Client: My target is CutA, a bacterial divalent-cation tolerance protein: MKSSEKLCWVYMTAGSLEEAKNIGQKLVEQNLAACVNLLENMTSIYKWEDKLEEGQEVVMIAKTRKTLMPKLIEVVKSHHGYDCPCILELPIQGGNPDFLKWILGETDVKYNPPI

My starting antibody Fv, numbered sequentially along each chain, is: VH: EVQLVQSGAEVKKPGASVKVSCKASGYSFTRYKMYWVRQAPGQGLEWIGEIRTRSGKTNFNEKFKSRATLTVDTSTSTAYLELSSLRSEDTAVYYCARDTIGDYWGQGTLVTVSS VL: DIQMTQSPSSLSASVGDRVTITCKASQNIFSFLAWFQQKPGKAPKGLIYSAKYLLSGVPSRFSGSGSGTDFTLTISSLQPEDFATYYCQQDYNGRFTFGQGTKVEIK

Folding the sequences together gives this model.
Amino acid sequence: MKSSEKLCWVYMTAGSLEEAKNIGQKLVEQNLAACVNLLENMTSIYKWEDKLEEGQEVVMIAKTRKTLMPKLIEVVKSHHGYDCPCILELPIQGGNPDFLKWILGETDVKYNPPI
Amino acid sequence: EVQLVQSGAEVKKPGASVKVSCKASGYSFTRYKMYWVRQAPGQGLEWIGEIRTRSGKTNFNEKFKSRATLTVDTSTSTAYLELSSLRSEDTAVYYCARDTIGDYWGQGTLVTVSS
Amino acid sequence: DIQMTQSPSSLSASVGDRVTITCKASQNIFSFLAWFQQKPGKAPKGLIYSAKYLLSGVPSRFSGSGSGTDFTLTISSLQPEDFATYYCQQDYNGRFTFGQGTKVEIK
Repeated sequence: MKSSEKLCWVYMTAGSLEEAKNIGQKLVEQNLAACVNLLENMTSIYKWEDKLEEGQEVVMIAKTRKTLMPKLIEVVKSHHGYDCPCILELPIQGGNPDFLKWILGETDVKYNPPI
Repeated sequence: EVQLVQSGAEVKKPGASVKVSCKASGYSFTRYKMYWVRQAPGQGLEWIGEIRTRSGKTNFNEKFKSRATLTVDTSTSTAYLELSSLRSEDTAVYYCARDTIGDYWGQGTLVTVSS
Repeated sequence: DIQMTQSPSSLSASVGDRVTITCKASQNIFSFLAWFQQKPGKAPKGLIYSAKYLLSGVPSRFSGSGSGTDFTLTISSLQPEDFATYYCQQDYNGRFTFGQGTKVEIK
């Protein structure tokens, strides 16, 4: 498998559905992801500045090429309200060949950021 | 409930500096970026810049980069905008905001620059 | 910078009218455009994000359309509370710019 054809899930979280939709549309419209799945009603438990916190969030899962990860991270960070947003790559080892081909096709468009 | 409460109106002379505060409550302050926007009388909105509240890293509109300073005090959950070398065209209402979709804004701080 | 030009600068309309406001970007911004409403003495309030999605609590008489460089905000049946100034904002490149605003006044 060529490095340009390596695929990944991208696990992300957002503070609201509206934020998740806004970011998800930016990723798909710019061909930085083939699709973004949004799952509501996620409860997060974490420590922040030595305090145990609980919050409600939205899970975002994007499907894309590994080679697009640096650009995807830049776009998400710039449009995310979080100071340090969760953006994690998980390799796709295989799956339905037709779906994998579809991901490749939807992300085969050149992405050229301004400047 | 998320609230952003800004400091009161200021009157300044040309050449002076002003420091506007924005006190946050109802959320984890260092988890979110803070944005600053202004509006001159009878004019539209103008983005000033943003600050990552945990790291202190900033991103500015180039117009303001040489005169604006964004800081935070995490112990008081307060963001600050300082604008130096004031001129009459800096007369505006200054807003802090937690996100770019328009959900959480401070009430605004009028800064008047006159001799 | 990406310049955003709104049209018209102001308009007068009656309750019940269909109102259309346009916003033109100086370059392709895909659908990365938001609409805000601002009443005198108040902070701006978000209406629409990503050109077409309504924020929670925004009445369905508001709609947005467009992509690329040409965008439209439509109020299908103007209500008394809709008399305000409306701004478009691009968020394509993380360096936000706003249109100059469109004031909607009661006739």

How does it sit?

Consultant: Every structure and binding effect here is inferred by computation, not observed. Heavy CDR-H1 and CDR-H2 meet the target's Tyr46, Trp48 and Gly81–Asp83 loop. Heavy CDR-H3 and the light chain lie along the target helix carrying Glu18 to Gln30, with CDR-L3 reaching His79 and Pro114. Each trial is compared with the template, the best design so far.

Client: Does binding survive heavy R31I intact?

Consultant: No, it is predicted to weaken. Heavy Arg31 forms a salt bridge with target Glu57, hydrogen-bonds to Tyr46 and the Asp83 backbone, and rests against Tyr82. The variant cannot be placed reliably, but isoleucine lacks arginine's reach and charge, a likely cause.

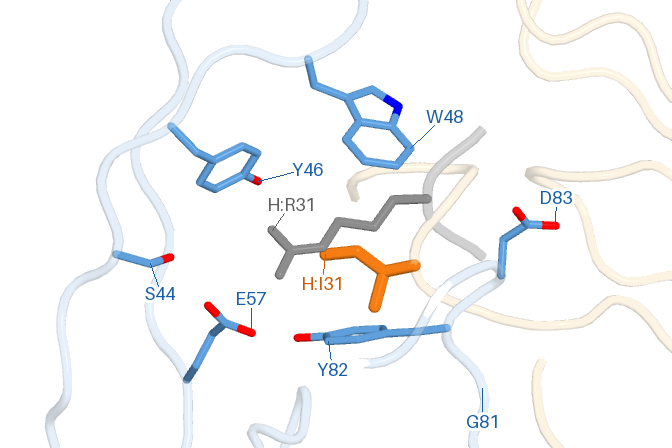
Heavy R31I overlaid on the earlier pose near target Tyr46, Glu57, Tyr82 and Asp83, with the old side chain gray, the new orange and target residues blue. Only one of the repeated predictions is pictured each time, with dashes for its possible hydrogen bonds; some don't hold up in repeat predictions, and the text doesn't count them.

Client: Rank light D91W against the template: which binds more strongly?

Consultant: The template, by a large predicted margin. Light Asp91 pairs with target Lys26 and hydrogen-bonds through its backbone to His79. The variant's pose is uncertain; presumably tryptophan forfeits the salt bridge and crowds the site.

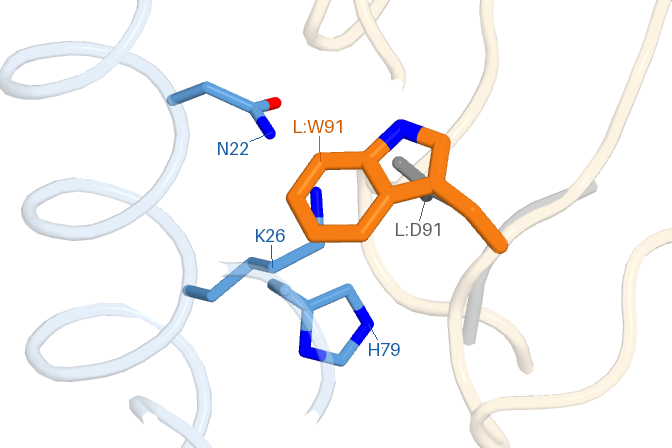
Light D91W overlaid on the earlier pose near target Asn22, Lys26 and His79.

Client: Which direction does affinity move with light F30E?

Consultant: Nowhere; predicted affinity stays about level. Light Phe30 leans on target Glu29, where glutamate brings like charges together. Small gains elsewhere, including light Tyr92 meeting target Pro113, may compensate. The ring seems dispensable.

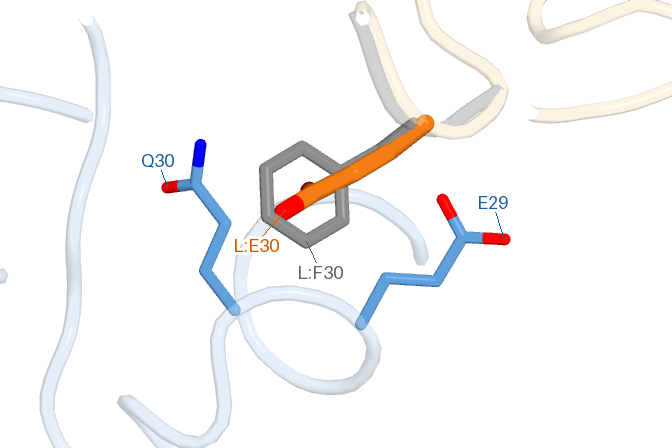
Light F30E beside target Glu29 and Gln30.

Client: Your verdict on light G94Y: help, hindrance or neither?

Consultant: Neither, as modelled. Light Gly94 only grazes target His79, whereas tyrosine lies against Ser78 and His79. There is apparently room for a ring, but the added contact earns nothing.

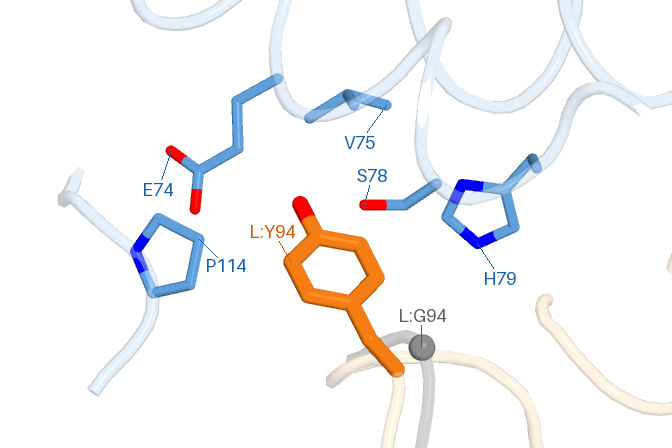
Light G94Y near target Ser78 and His79.

Client: Any binding penalty from light F32L?

Consultant: Yes, a predicted penalty. Light Phe32 spreads across target Lys26, Glu29 and Gln30. No dependable pose emerges for leucine, though a flat ring plausibly covers those long side chains better. The starting design remains the template.

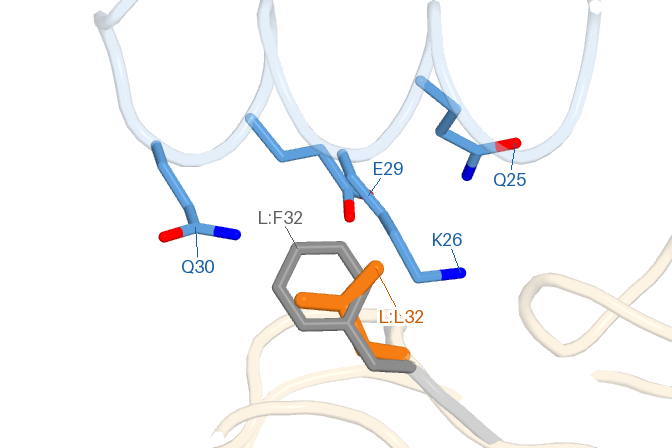
Light F32L near target Lys26, Glu29 and Gln30.

Client: Does binding survive heavy T100G together with light F30L?

Consultant: Yes, and it is predicted to improve, making this the template. Heavy Thr100 has no stable target contact, and glycine merely brushes Glu19 and Gly81. Light Leu30 keeps the contact with target Glu29. Heavy Asp99 now reaches target Gly81, heavy Ile101 reaches Asn22, and heavy Ser28 switches its hydrogen bond from Glu53 to Trp48. Glycine may let CDR-H3 settle closer, but neither substitution can be credited alone.

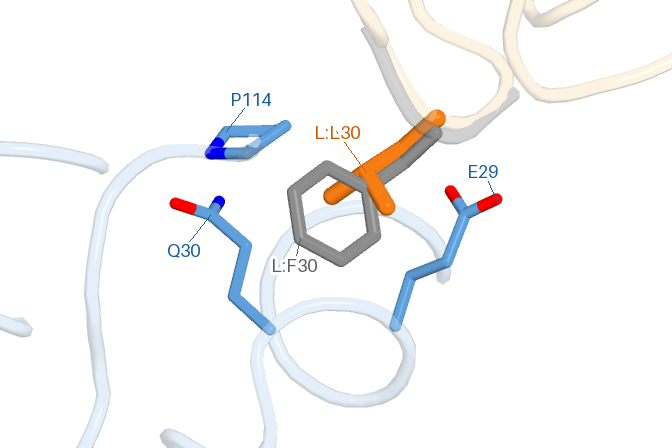
Light F30L near target Glu29, Gln30 and Pro114.

Client: How does heavy D99K rank against that template?

Consultant: The variant appears stronger in the prediction and becomes the template. Heavy Lys99 retains aspartate's contact with target Gly81 and hydrogen-bonds to the Ser78 backbone, a bond heavy Lys33 gives up. Light Asp91 and Tyr92 gain hydrogen bonds to target His79. Ser78 lies near a helix end, where exposed carbonyls probably favor a positive charge over a negative one.

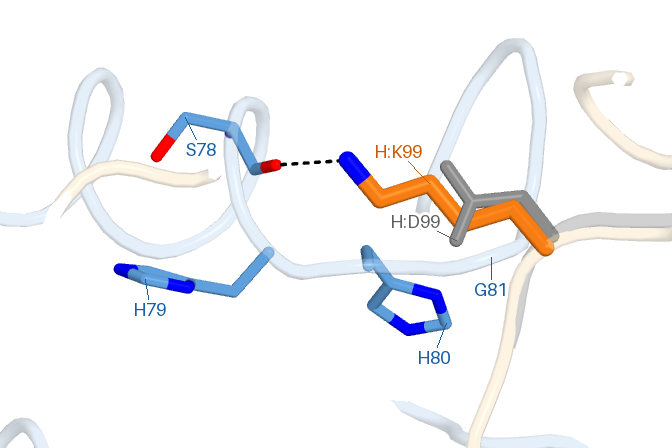
Heavy D99K beside target Ser78, His79, His80 and Gly81.

Client: Which way does affinity go with heavy Y32W?

Consultant: Computed affinity stays put, and so does the template. Tryptophan keeps tyrosine's contacts with target Gly81 and Tyr82 and adds Gly15, while heavy Ile101 loses its backbone hydrogen bond to target Glu19. The changes may cancel.

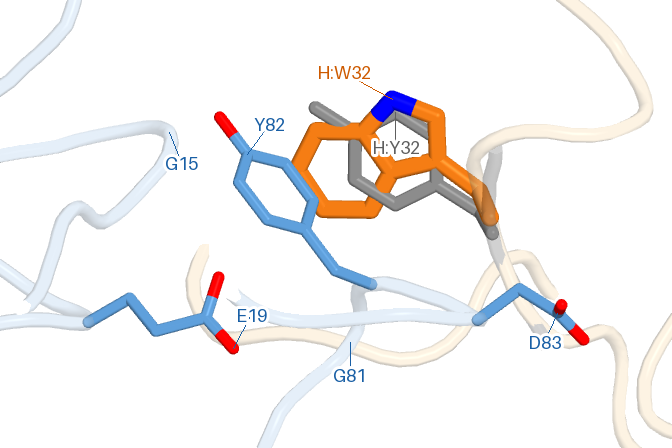
Heavy Y32W near target Gly15, Gly81 and Tyr82.

Client: Are heavy S28T and heavy K99Y together a help or a hindrance?

Consultant: A large predicted hindrance. Heavy Thr28 presses on target Trp48, which serine only skims. Heavy Tyr99 keeps the Ser78 backbone bond and Gly81 contact, adding His79 and His80. However, heavy Ile101 loses its bond to target Glu19, light Tyr92 its bond to His79, and light Phe32 its contact with Glu29. Lost charge or added bulk could be responsible, but the substitutions' effects cannot be separated.

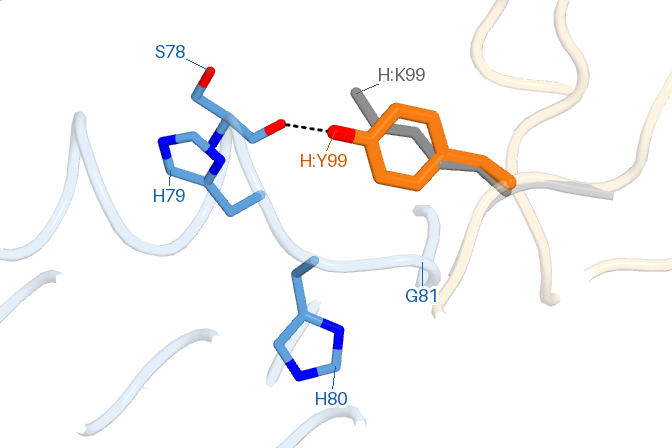
Heavy K99Y beside target Ser78, His79, His80 and Gly81.

Client: Is there a penalty for heavy I101P?

Consultant: Yes, the predictions show one. Heavy Ile101 nestles against target Glu18, Glu19 and Asn22, with a backbone hydrogen bond to Glu19. Proline exchanges all this for contact with Gly15. Its missing backbone NH and rigid ring likely explain the loss.

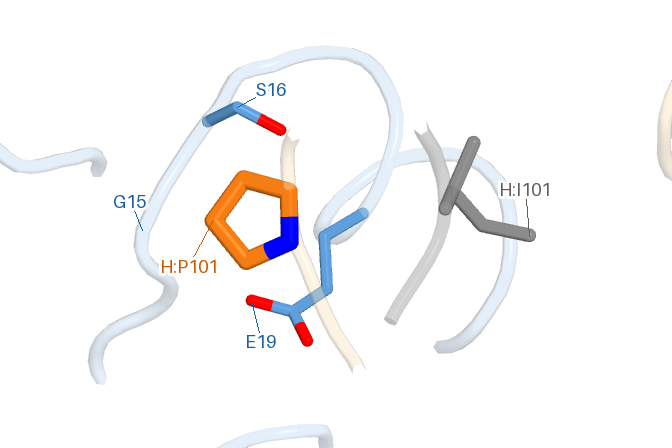
Heavy I101P, with the old binder overlaid on the new pose, near target Gly15, Ser16 and Glu19.

Client: Does binding come through heavy R52G intact?

Consultant: Yes, and modelled binding improves, so this becomes the template. Heavy Arg52 hydrogen-bonds to the target's Asp83 backbone but puts positive charge near Lys77. Glycine hardly reaches Asp83, yet heavy Lys33 now contacts that residue, and the backbones of heavy Arg54 and Ser55 hydrogen-bond to it. Removing arginine probably relieves repulsion and lets CDR-H2 close around Asp83, although light Tyr92 loses its bond to target His79.

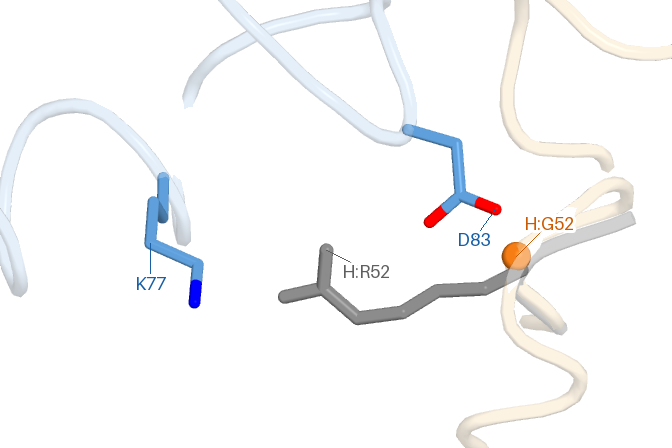
Heavy R52G near target Lys77 and Asp83.

Client: Which binds more strongly, light Y92R or the template?

Consultant: Neither; they look equivalent in the predictions. Light Tyr92 rests on target Pro114, while Arg92 instead makes a backbone hydrogen bond to His79. It seems an even trade.

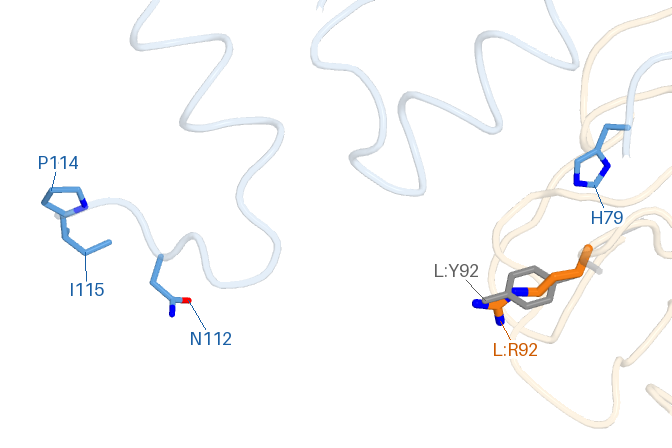
Light Y92R near target His79 and Pro114.

Client: Where does light Y49F take affinity?

Consultant: Predicted affinity holds about steady. This framework tyrosine lies against target Glu18 and Asn22; phenylalanine keeps both and adds Lys21. The hydroxyl appears unnecessary.

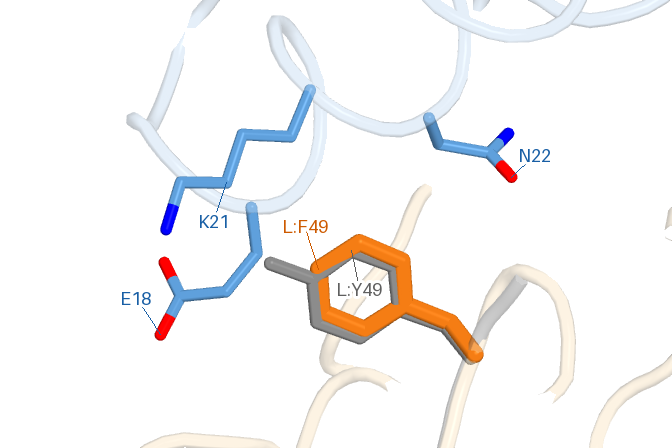
Light Y49F against target Glu18, Lys21 and Asn22.

Client: What is your verdict on light S50G?

Consultant: Neither help nor hindrance is expected. Light Ser50 hydrogen-bonds to target Asn22, and glycine bonds to Gln25 through its backbone instead, suggesting that serine's bond is replaceable.

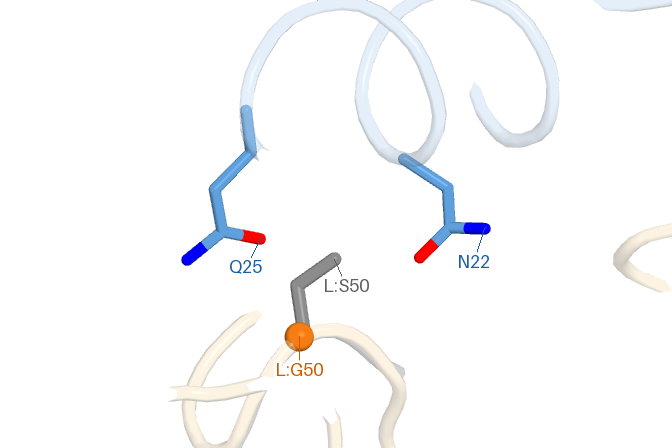
Light S50G near target Asn22 and Gln25.

Client: Any penalty from light S50D?

Consultant: None is predicted, and no bonus either. Aspartate gives up serine's hydrogen bond, sits against target Asn22 and Gln25, and forms a salt bridge with Lys26. Light Asp91 already pairs with that lysine, so another partner may add little.

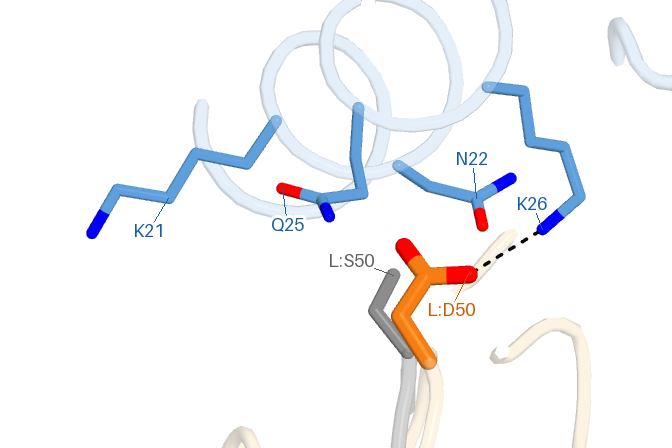
Light S50D near target Asn22, Gln25 and Lys26.

Client: Which design is best overall?

Consultant: The template carrying heavy R52G, D99K and T100G with light F30L. It has a confidently modelled interface and far stronger predicted binding than the starting design: VH: EVQLVQSGAEVKKPGASVKVSCKASGYSFTRYKMYWVRQAPGQGLEWIGEIGTRSGKTNFNEKFKSRATLTVDTSTSTAYLELSSLRSEDTAVYYCARKGIGDYWGQGTLVTVSS VL: DIQMTQSPSSLSASVGDRVTITCKASQNILSFLAWFQQKPGKAPKGLIYSAKYLLSGVPSRFSGSGSGTDFTLTISSLQPEDFATYYCQQDYNGRFTFGQGTKVEIK

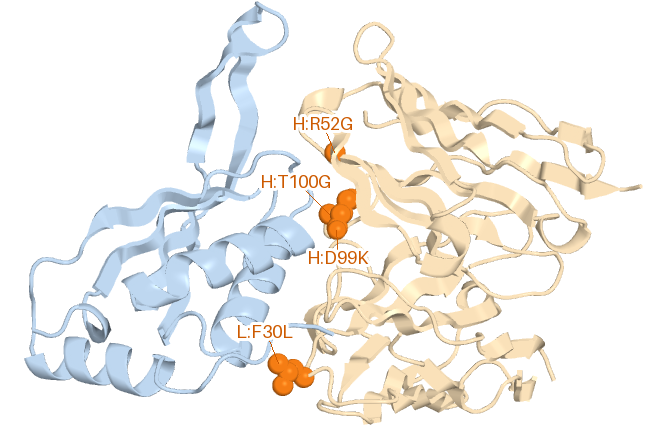
The whole final complex, with the target pale blue, the binder pale orange and side chains that differ from the start as orange spheres.

Client: What does this target want from a binder?

Consultant: The predictions favor a long positive side chain at heavy 31 for target Glu57 and Tyr46, an acid at light 91 for Lys26, and an aromatic ring at light 32 across Lys26, Glu29 and Gln30. They favor lysine at heavy 99 by the target's Ser78 backbone, a hydrophobic residue with a backbone NH at heavy 101 by Glu19, and glycine at heavy 52, apparently letting CDR-H2 grip Asp83. Heavy Gly100 and light Leu30 are supported only as a pair.

Heavy 32 and light 30, 49, 50, 92 and 94 tolerate the single substitutions tried, without predicted gain. The predictions argue against sacrificing the salt bridges at heavy 31 or light 91, leucine at light 32, arginine at heavy 52, proline at heavy 101, and heavy Thr28 combined with Tyr99.